Nanobody design against a DUF2203 family protein

The target is a DUF2203 family protein, or possibly one domain of it, from a SAR202 cluster bacterium: MFTLDGAQNLIPFLKEICSSISPLRNKVKDLNVEIKTLQIRMQGNGGAASHNHLDKLNSDLKSTVTKINEKISDIEAKGIIIKSIDPGLFDFEYVKDGREVYLCWKEGEDNIAYWHEKDTGFAGREKL

The starting binder is a 120-residue nanobody: QVQLQESGGGLVQAGGSLRLSCAASGSFFWLYMMGWYRQAPGKQRELVAAINSDGTAVYANSVKGRFTISRDNAANTVYLQMNSLKPEDTAVYYCNVRTLGAGGSIKDYWGQGTQVTVSS

Here is the predicted structure of the unmutated complex.
Amino acid sequence: MFTLDGAQNLIPFLKEICSSISPLRNKVKDLNVEIKTLQIRMQGNGGAASHNHLDKLNSDLKSTVTKINEKISDIEAKGIIIKSIDPGLFDFEYVKDGREVYLCWKEGEDNIAYWHEKDTGFAGREKL
Amino acid sequence: QVQLQESGGGLVQAGGSLRLSCAASGSFFWLYMMGWYRQAPGKQRELVAAINSDGTAVYANSVKGRFTISRDNAANTVYLQMNSLKPEDTAVYYCNVRTLGAGGSIKDYWGQGTQVTVSS
């Protein structure tokens, strides 16, 4: 369980982590386009060089995802629930008026300004 | 786990149109690729179109200008608008999604497939 102040104190950490994940997300997107483009060419007439290139791209994708997973582990070690990384969407366990709810922070927001019921998610969030 | 719900296949005459959809639900951190593959009898499964979470799409040459892929990120749903259909488009069409799962691993998920039959 977090207090509101305790969760607010972690927002600078989340902002820094999201900033470091952003180029890794972009790399995954770029690699995905390259892999799919190469797969299309190979459906026509792929050679040994194309298979080696596809292997390299897949290896780069796995390496990039490993780096993202390290960042995910850092967030989870703080007790923060990750709902999404594109965009970054994070929940903090909180008690509001005797009920267990989530404080909610989305990448790009200045601070925690919203909460939601455990069963409604981002779409059901309400202003504090 | 991710569940895929496909719809939109069927029988259509050449020159006609169909729209396929596939909704993804379940537990994932990032649904970074969605797409459609097809497999005709006796043929290998081939990529038709794929789309990233930012909307950047790629298409097989055989469908460019006739098919349009799109996605609704809020609904985790991918669509394939198929226009000017030809008999050679006849195949089972499979939704494919690639996720960064809630456990932190890359996983591929495949739909059950939906039959598209184009008659002359």

The site on the target spans two helical stretches, Arg25 to Gln43 and Leu61 to Glu76, along with a strand from Ile82 to Ser84 and the loop residues Ile85 and Asp86. Every structure and outcome described here is computed, and none is measured. Numbering runs sequentially along each chain and follows no antibody scheme. Edits are always to the binder, and each variant is built on and compared with the working design, the best one so far.

Against the starting design, Trp30 to Tyr is predicted to leave a much poorer binder. In CDR1, Trp30 lies against the target's Arg25, Val28, Lys29, Ile85 and Asp86, and hydrogen bonds to Asp86. With tyrosine, no reliable binding arrangement emerges. A single ring probably cannot bridge helix and loop as the larger indole does. The edit is dropped.

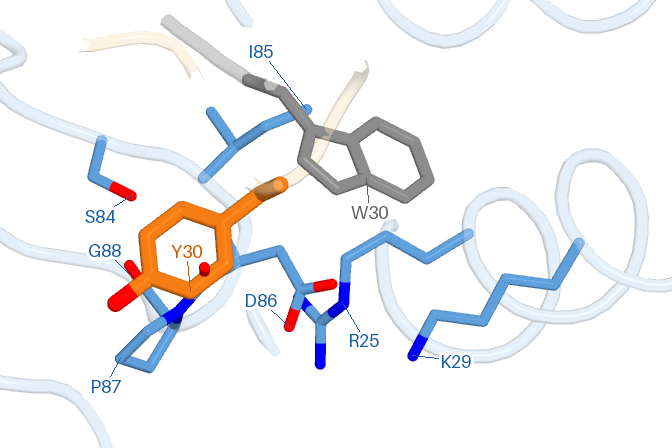
Trp30 to Tyr overlaid on the earlier pose near target Arg25, Lys29, Ile85 and Asp86, with the old side chain gray, the new one orange and target residues blue. Only one of the repeated predictions is pictured each time, with dashes for its possible hydrogen bonds; the text goes by what most predictions agree on, which may be fewer bonds.

Ser53 to Pro is likely a large setback. This CDR2 serine hydrogen bonds to the target's Asp86, and the proline variant cannot be placed with confidence. Proline has neither a hydroxyl nor a backbone NH to donate, and it may also distort the loop. Ser53 stays.

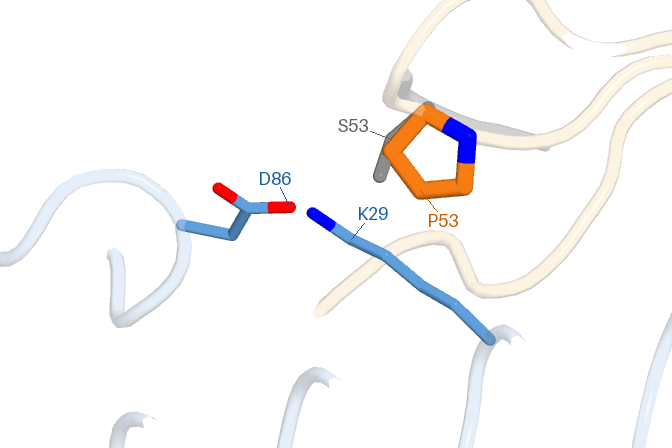
Ser53 to Pro overlaid on the earlier pose, with target Lys29 and Asp86.

With Asn52 to Leu and Asp54 to Asn, the modelled complex seems far more loosely bound. Both CDR2 residues rest on the target's Lys29, and Asn52 also hydrogen bonds to that lysine's backbone and to the target's Asn32. The variant has no dependable pose. It gives up a polar amide and a negative charge together, so neither edit can be blamed alone, and neither is kept.

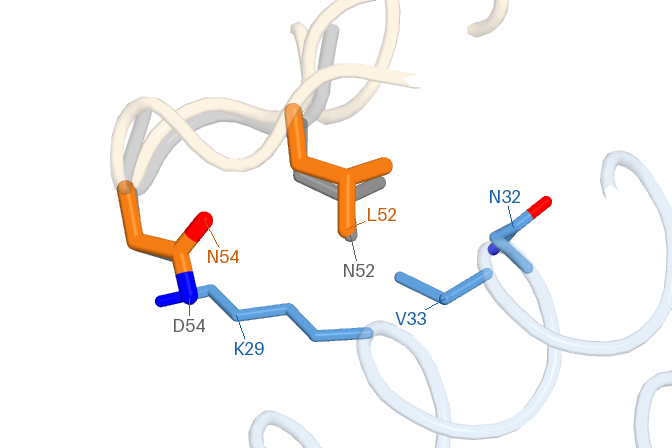
Asn52 to Leu and Asp54 to Asn, with target Lys29, Asn32 and Val33.

Here Phe28 to Glu lowers predicted binding sharply. Phe28, in CDR1, only grazes the target's Lys83, yet the glutamate variant finds no convincing fit. The contacts do not explain so large a loss, though the ring may help shape its own loop. Phe28 is retained.

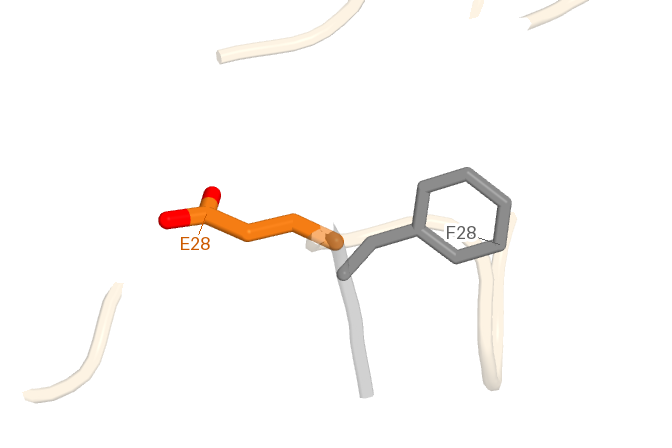
Phe28 to Glu overlaid on the earlier pose, with no target residue close enough to be drawn.

After Asp54 to Val, predicted binding moves steeply downward. Asp54 leans on the target's Lys29, and with valine the placement of the binder becomes uncertain. Both replacements at this position remove a negative charge beside a lysine, which suggests that the charge matters, although the aspartate could also be supporting the CDR2 turn. The working design is unchanged.

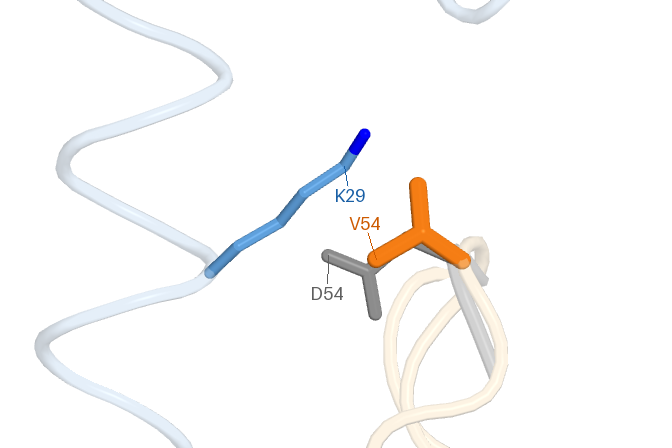
Asp54 to Val overlaid on the earlier pose, with target Lys29.

Together, Phe29 to Val and Trp30 to Ile are predicted to give a far weaker binder. Phe29, in CDR1, sits on the target's Ile72 and Ile82, and its backbone hydrogen bonds to the backbone of Ile85. Once it and Trp30 are replaced, no trustworthy pose remains. The new side chains are still hydrophobic but probably too short to fill the same space, and their separate effects are unknown. Both edits are discarded.

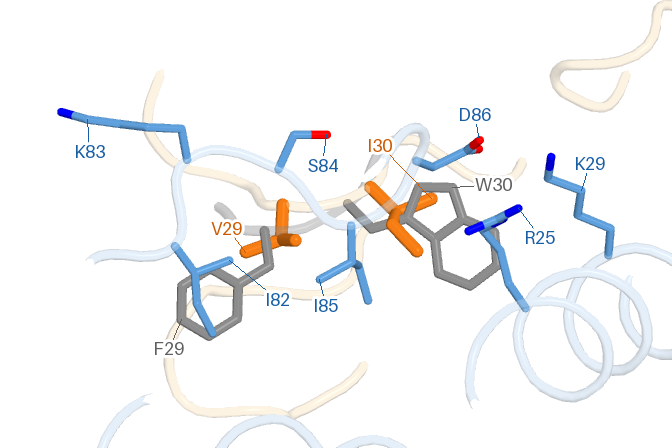
Phe29 to Val and Trp30 to Ile, with target Arg25, Lys29, Ile82, Ile85 and Asp86.

Phe29 to Glu is likely a major step back for predicted binding. The ring that covers the target's Ile72 and Ile82 is gone, and the binder no longer docks reliably. A carboxylate would be costly to bury against isoleucines and may be repelled by the target's nearby Glu76. The edit is not carried forward.

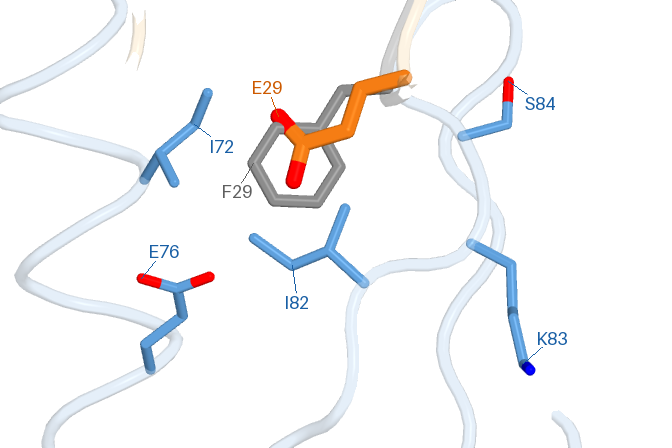
Phe29 to Glu, with target Ile72, Glu76 and Ile82.

With Phe29 to Tyr, the predicted complex seems more tightly bound. Tyrosine keeps the packing on the target's Ile72 and Ile82 and the backbone bond to Ile85, and adds a hydrogen bond to Glu76. The gain plausibly comes from the hydroxyl, which reaches an acid at the edge of the hydrophobic patch while the ring stays in place. This variant becomes the working design.

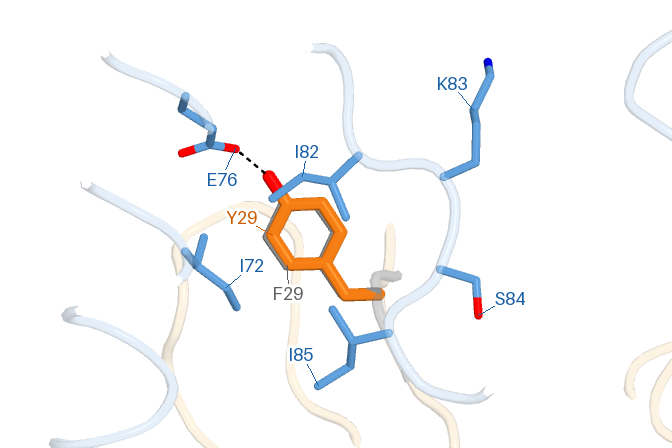
Phe29 to Tyr, with target Ile72, Glu76, Ile82 and Ile85.

Here Tyr32 to Asn and Ala102 to Leu greatly lower predicted binding. The binder's Tyr32, in CDR1, lies against the target's Val28 and Asn32, while Ala102 in CDR3 has no consistent contact. The variant yields no credible pose. Losing nonpolar cover over Val28 is a reasonable explanation, but an effect of leucine on CDR3 cannot be excluded. Neither edit is adopted.

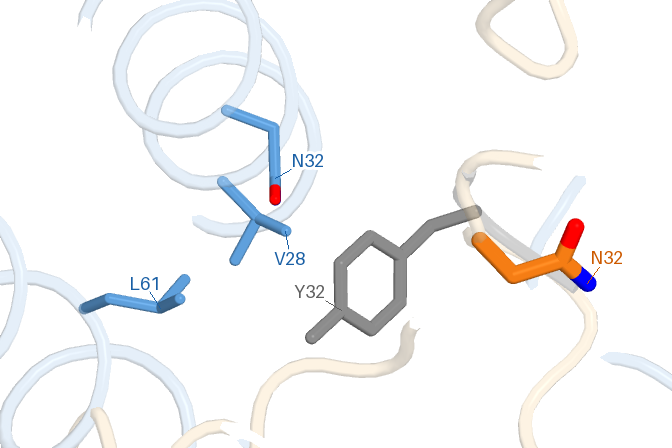
Tyr32 to Asn overlaid on the earlier pose, with target Val28, Asn32 and Leu61.

After Trp30 to Ser, computed binding falls far below that of the working design. Serine merely brushes the target's Asp86, leaving tryptophan's broad packing and its hydrogen bond unreplaced. The binder's Asp54 also comes off the target's Lys29, which suggests that Trp30 helps seat the neighbouring loop. Tryptophan stays.

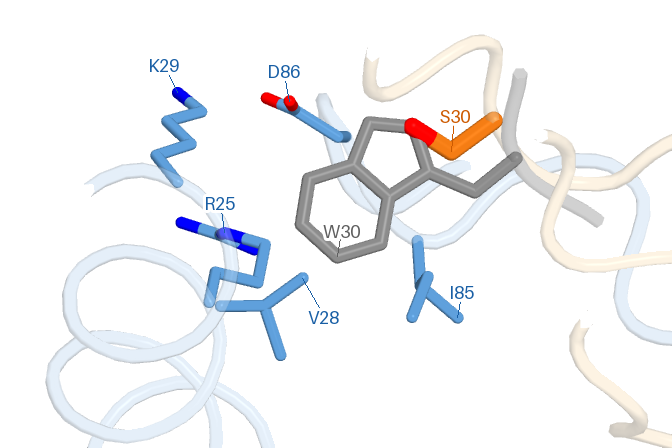
Trp30 to Ser, with target Arg25, Val28, Lys29, Ile85 and Asp86.

Against the working design, Tyr29 to Lys is predicted to make a much poorer binder. Lysine could in principle pair with the target's Glu76, but it holds no lasting contact at all. The isoleucine packing and both hydrogen bonds disappear, and the binder's Ala50 leaves the target's Lys36. The position appears to need a ring more than a complementary charge, and Tyr29 is kept.

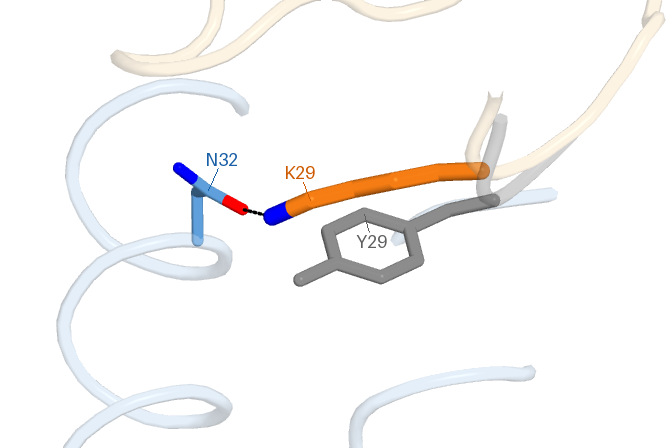
Tyr29 to Lys, with the earlier binder overlaid on the new pose and target Asn32 drawn.

The combination of Asn52 to Ala and Gly104 to Arg is likely an improvement in predicted binding. In the working design, Gly104 in CDR3 only skims the target's Val65 and Asn69. Arginine lies along Asn69, Ile72 and Ser73, hydrogen bonds to Asn69 through the backbone and also to Ser73, and forms a salt bridge with Glu76. Ala52 gives up the asparagine's contact with target Lys29 and just reaches Val33. Elsewhere, the binder's Met33 gains packing on target Val33, and its Arg98 gains a hydrogen bond to target Asn32. The long, positive arginine suits this helix face and looks like the main contributor, but it is not tested alone. Both edits join the working design.

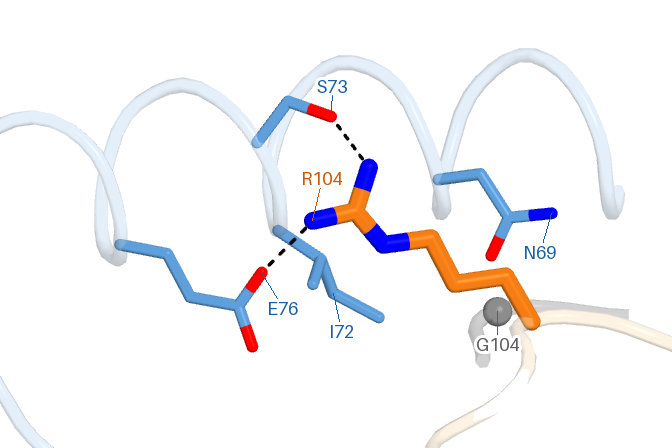
Gly104 to Arg, with target Asn69, Ile72, Ser73 and Glu76.

With Tyr32 to Leu and Asn96 to Tyr, the complex seems more tightly bound in the prediction. Leu32 maintains the contact with the target's Val28 but lets go of the target's Asn32. At the base of CDR3, Asn96 hardly meets the target's Lys36, whereas Tyr96 both packs against it and hydrogen bonds to it. The binder's Met33 loses its contacts with target Val33 and Lys36. Tyrosine suits a lysine, offering a ring for the carbon chain and a hydroxyl for the amine, though the credit cannot be divided between the edits. Both are carried forward.

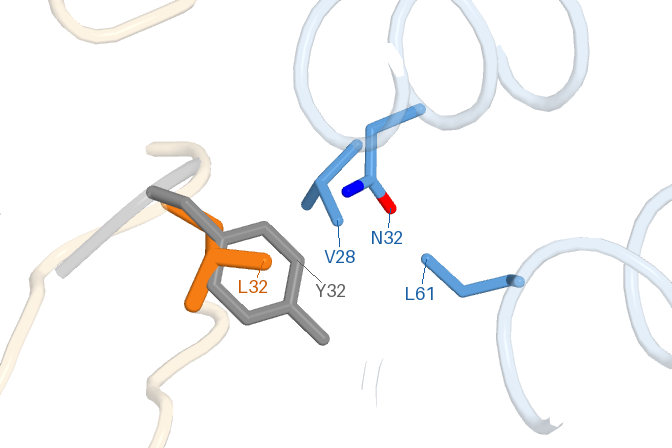
Tyr32 to Leu, with target Val28, Asn32 and Leu61.

Here Tyr59 to Met keeps predicted binding roughly steady. Either side chain at this CDR2 position makes only glancing contact with the target's Ile40, so there is apparently little to gain or lose. The working design keeps Tyr59.

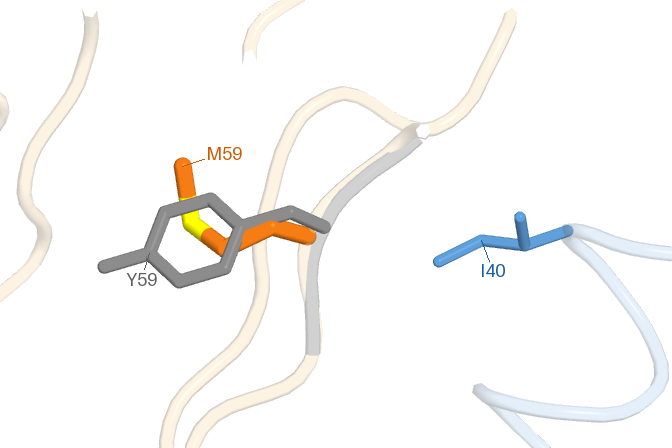
Tyr59 to Met, with target Ile40.

After Tyr96 to Trp, modelled binding moves neither clearly up nor down. Tryptophan still packs on the target's Lys36 but loses the hydrogen bond, and the binder's Arg98 now lies near that lysine's like charge. The larger ring may offset these costs, or packing may simply matter more here than the bond. Tyr96 remains.

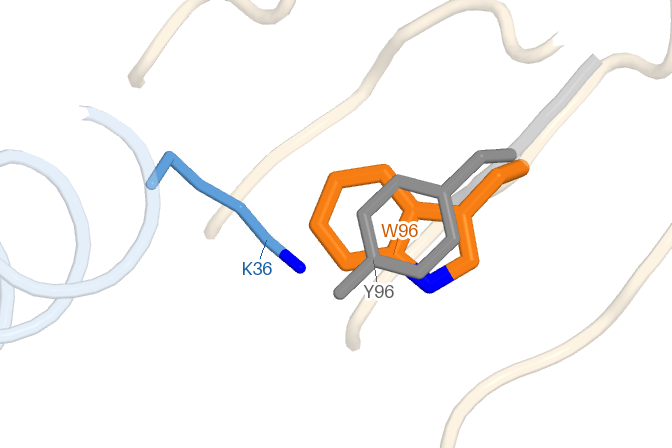
Tyr96 to Trp, with target Lys36.

Trp30 to Arg is predicted to leave a binder far poorer than the working design. Arginine forms a salt bridge with the target's Asp86, but it sits close to the positive Arg25 and abandons the packing on Val28, Lys29 and Ile85. Next door, the binder's Tyr29 loses its hold on target Ile72, Glu76 and Ile85. One salt bridge seems a poor trade for the indole's broad fit, and the edit is dropped.

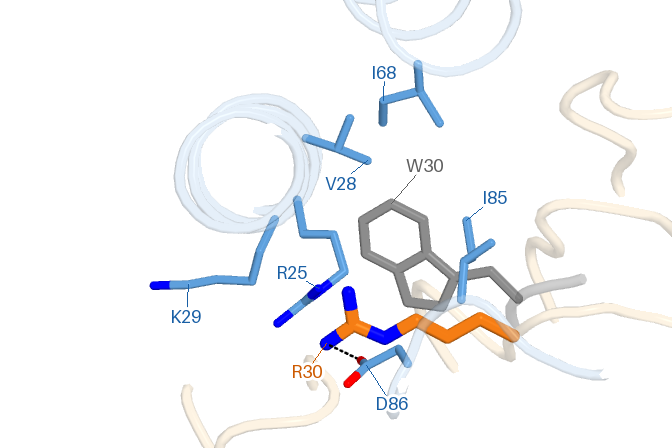
Trp30 to Arg, with target Arg25, Val28, Lys29, Ile85 and Asp86.

Pairing Met33 to Arg with Arg104 to Gly is likely a large setback. The binder adopts a different pose. Met33, in CDR1, rests on the target's Asn32, but Arg33 instead forms a salt bridge with Glu76. Gly104 loses all of the arginine's contacts and makes a backbone hydrogen bond to target Arg25. Earlier designs hold the usual pose with glycine at 104, so the new arginine may help drive the shift, but the edits are not separated. Neither is kept.

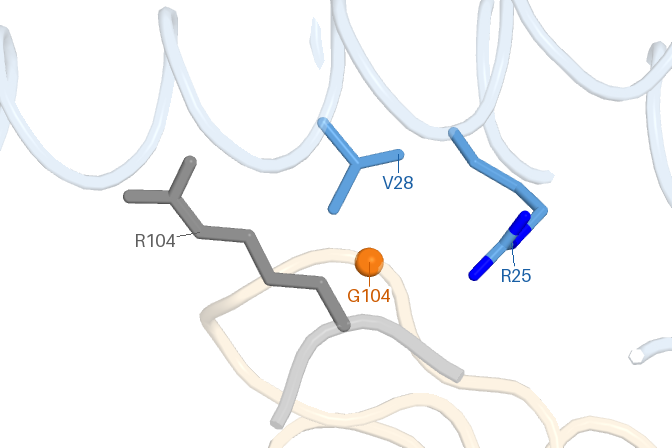
Arg104 to Gly, with the earlier binder overlaid on the new pose and target Arg25 and Val28 drawn.

With Leu32 to Arg and Tyr59 to Leu, the computed complex seems much more loosely bound. Leu32 covers the target's Val28 and Tyr59 grazes Ile40, and without them no pose is well supported. Since position 59 tolerates methionine, the likelier cause is a positive charge beside Val28, on a helix already rich in lysine, although the pair leaves this unproven. Both edits are set aside.

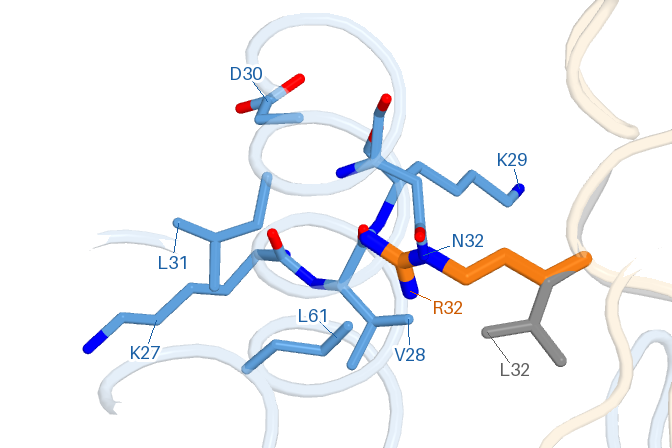
Leu32 to Arg overlaid on the earlier pose, with target Lys27, Val28, Lys29 and Asn32.

The best design overall carries Phe29 to Tyr, Tyr32 to Leu, Asn52 to Ala, Asn96 to Tyr and Gly104 to Arg. Its interface is modelled with confidence, and it is predicted to bind far better than the starting nanobody: QVQLQESGGGLVQAGGSLRLSCAASGSFYWLLMMGWYRQAPGKQRELVAAIASDGTAVYANSVKGRFTISRDNAANTVYLQMNSLKPEDTAVYYCYVRTLGAGRSIKDYWGQGTQVTVSS

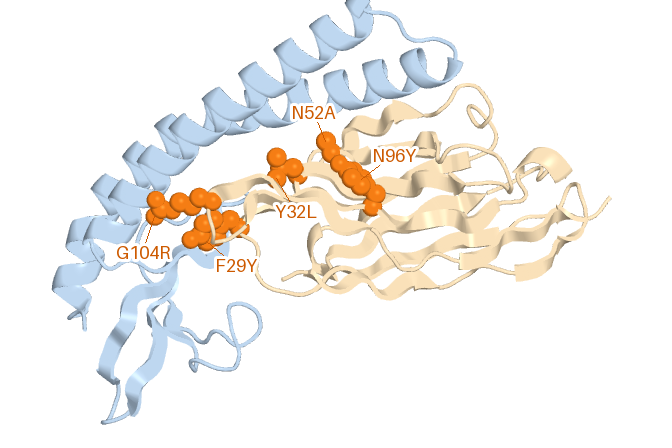
The final complex, with the target pale blue, the binder pale orange and side chains that differ from the start as orange spheres.

For this target, the predictions favor two aromatic anchors in CDR1. Tyrosine at binder position 29 covers the target's Ile72 and Ile82 while bonding to Glu76, and tryptophan at 30 spans the surface from Arg25 to Asp86. They also favor keeping Phe28, Ser53 beside target Asp86, and Asp54 beside target Lys29. With less certainty, because the evidence comes largely from paired edits, they favor a hydrophobic residue at 32 over target Val28, an aromatic at 96 against Lys36, and arginine at 104 reaching Glu76, with alanine accepted at 52. Binder Leu47 and Val58 on target Lys36 and Ile40, and Ile106 on Leu61 and Val65, provide further packing but are untested.

The predictions disfavor smaller or charged side chains at 29 and 30, even where an opposite charge is nearby, as well as proline at 53 and probably asparagine or arginine at 32. What they reward is keeping the hydrophobic patches covered while adding polar contacts at their edges.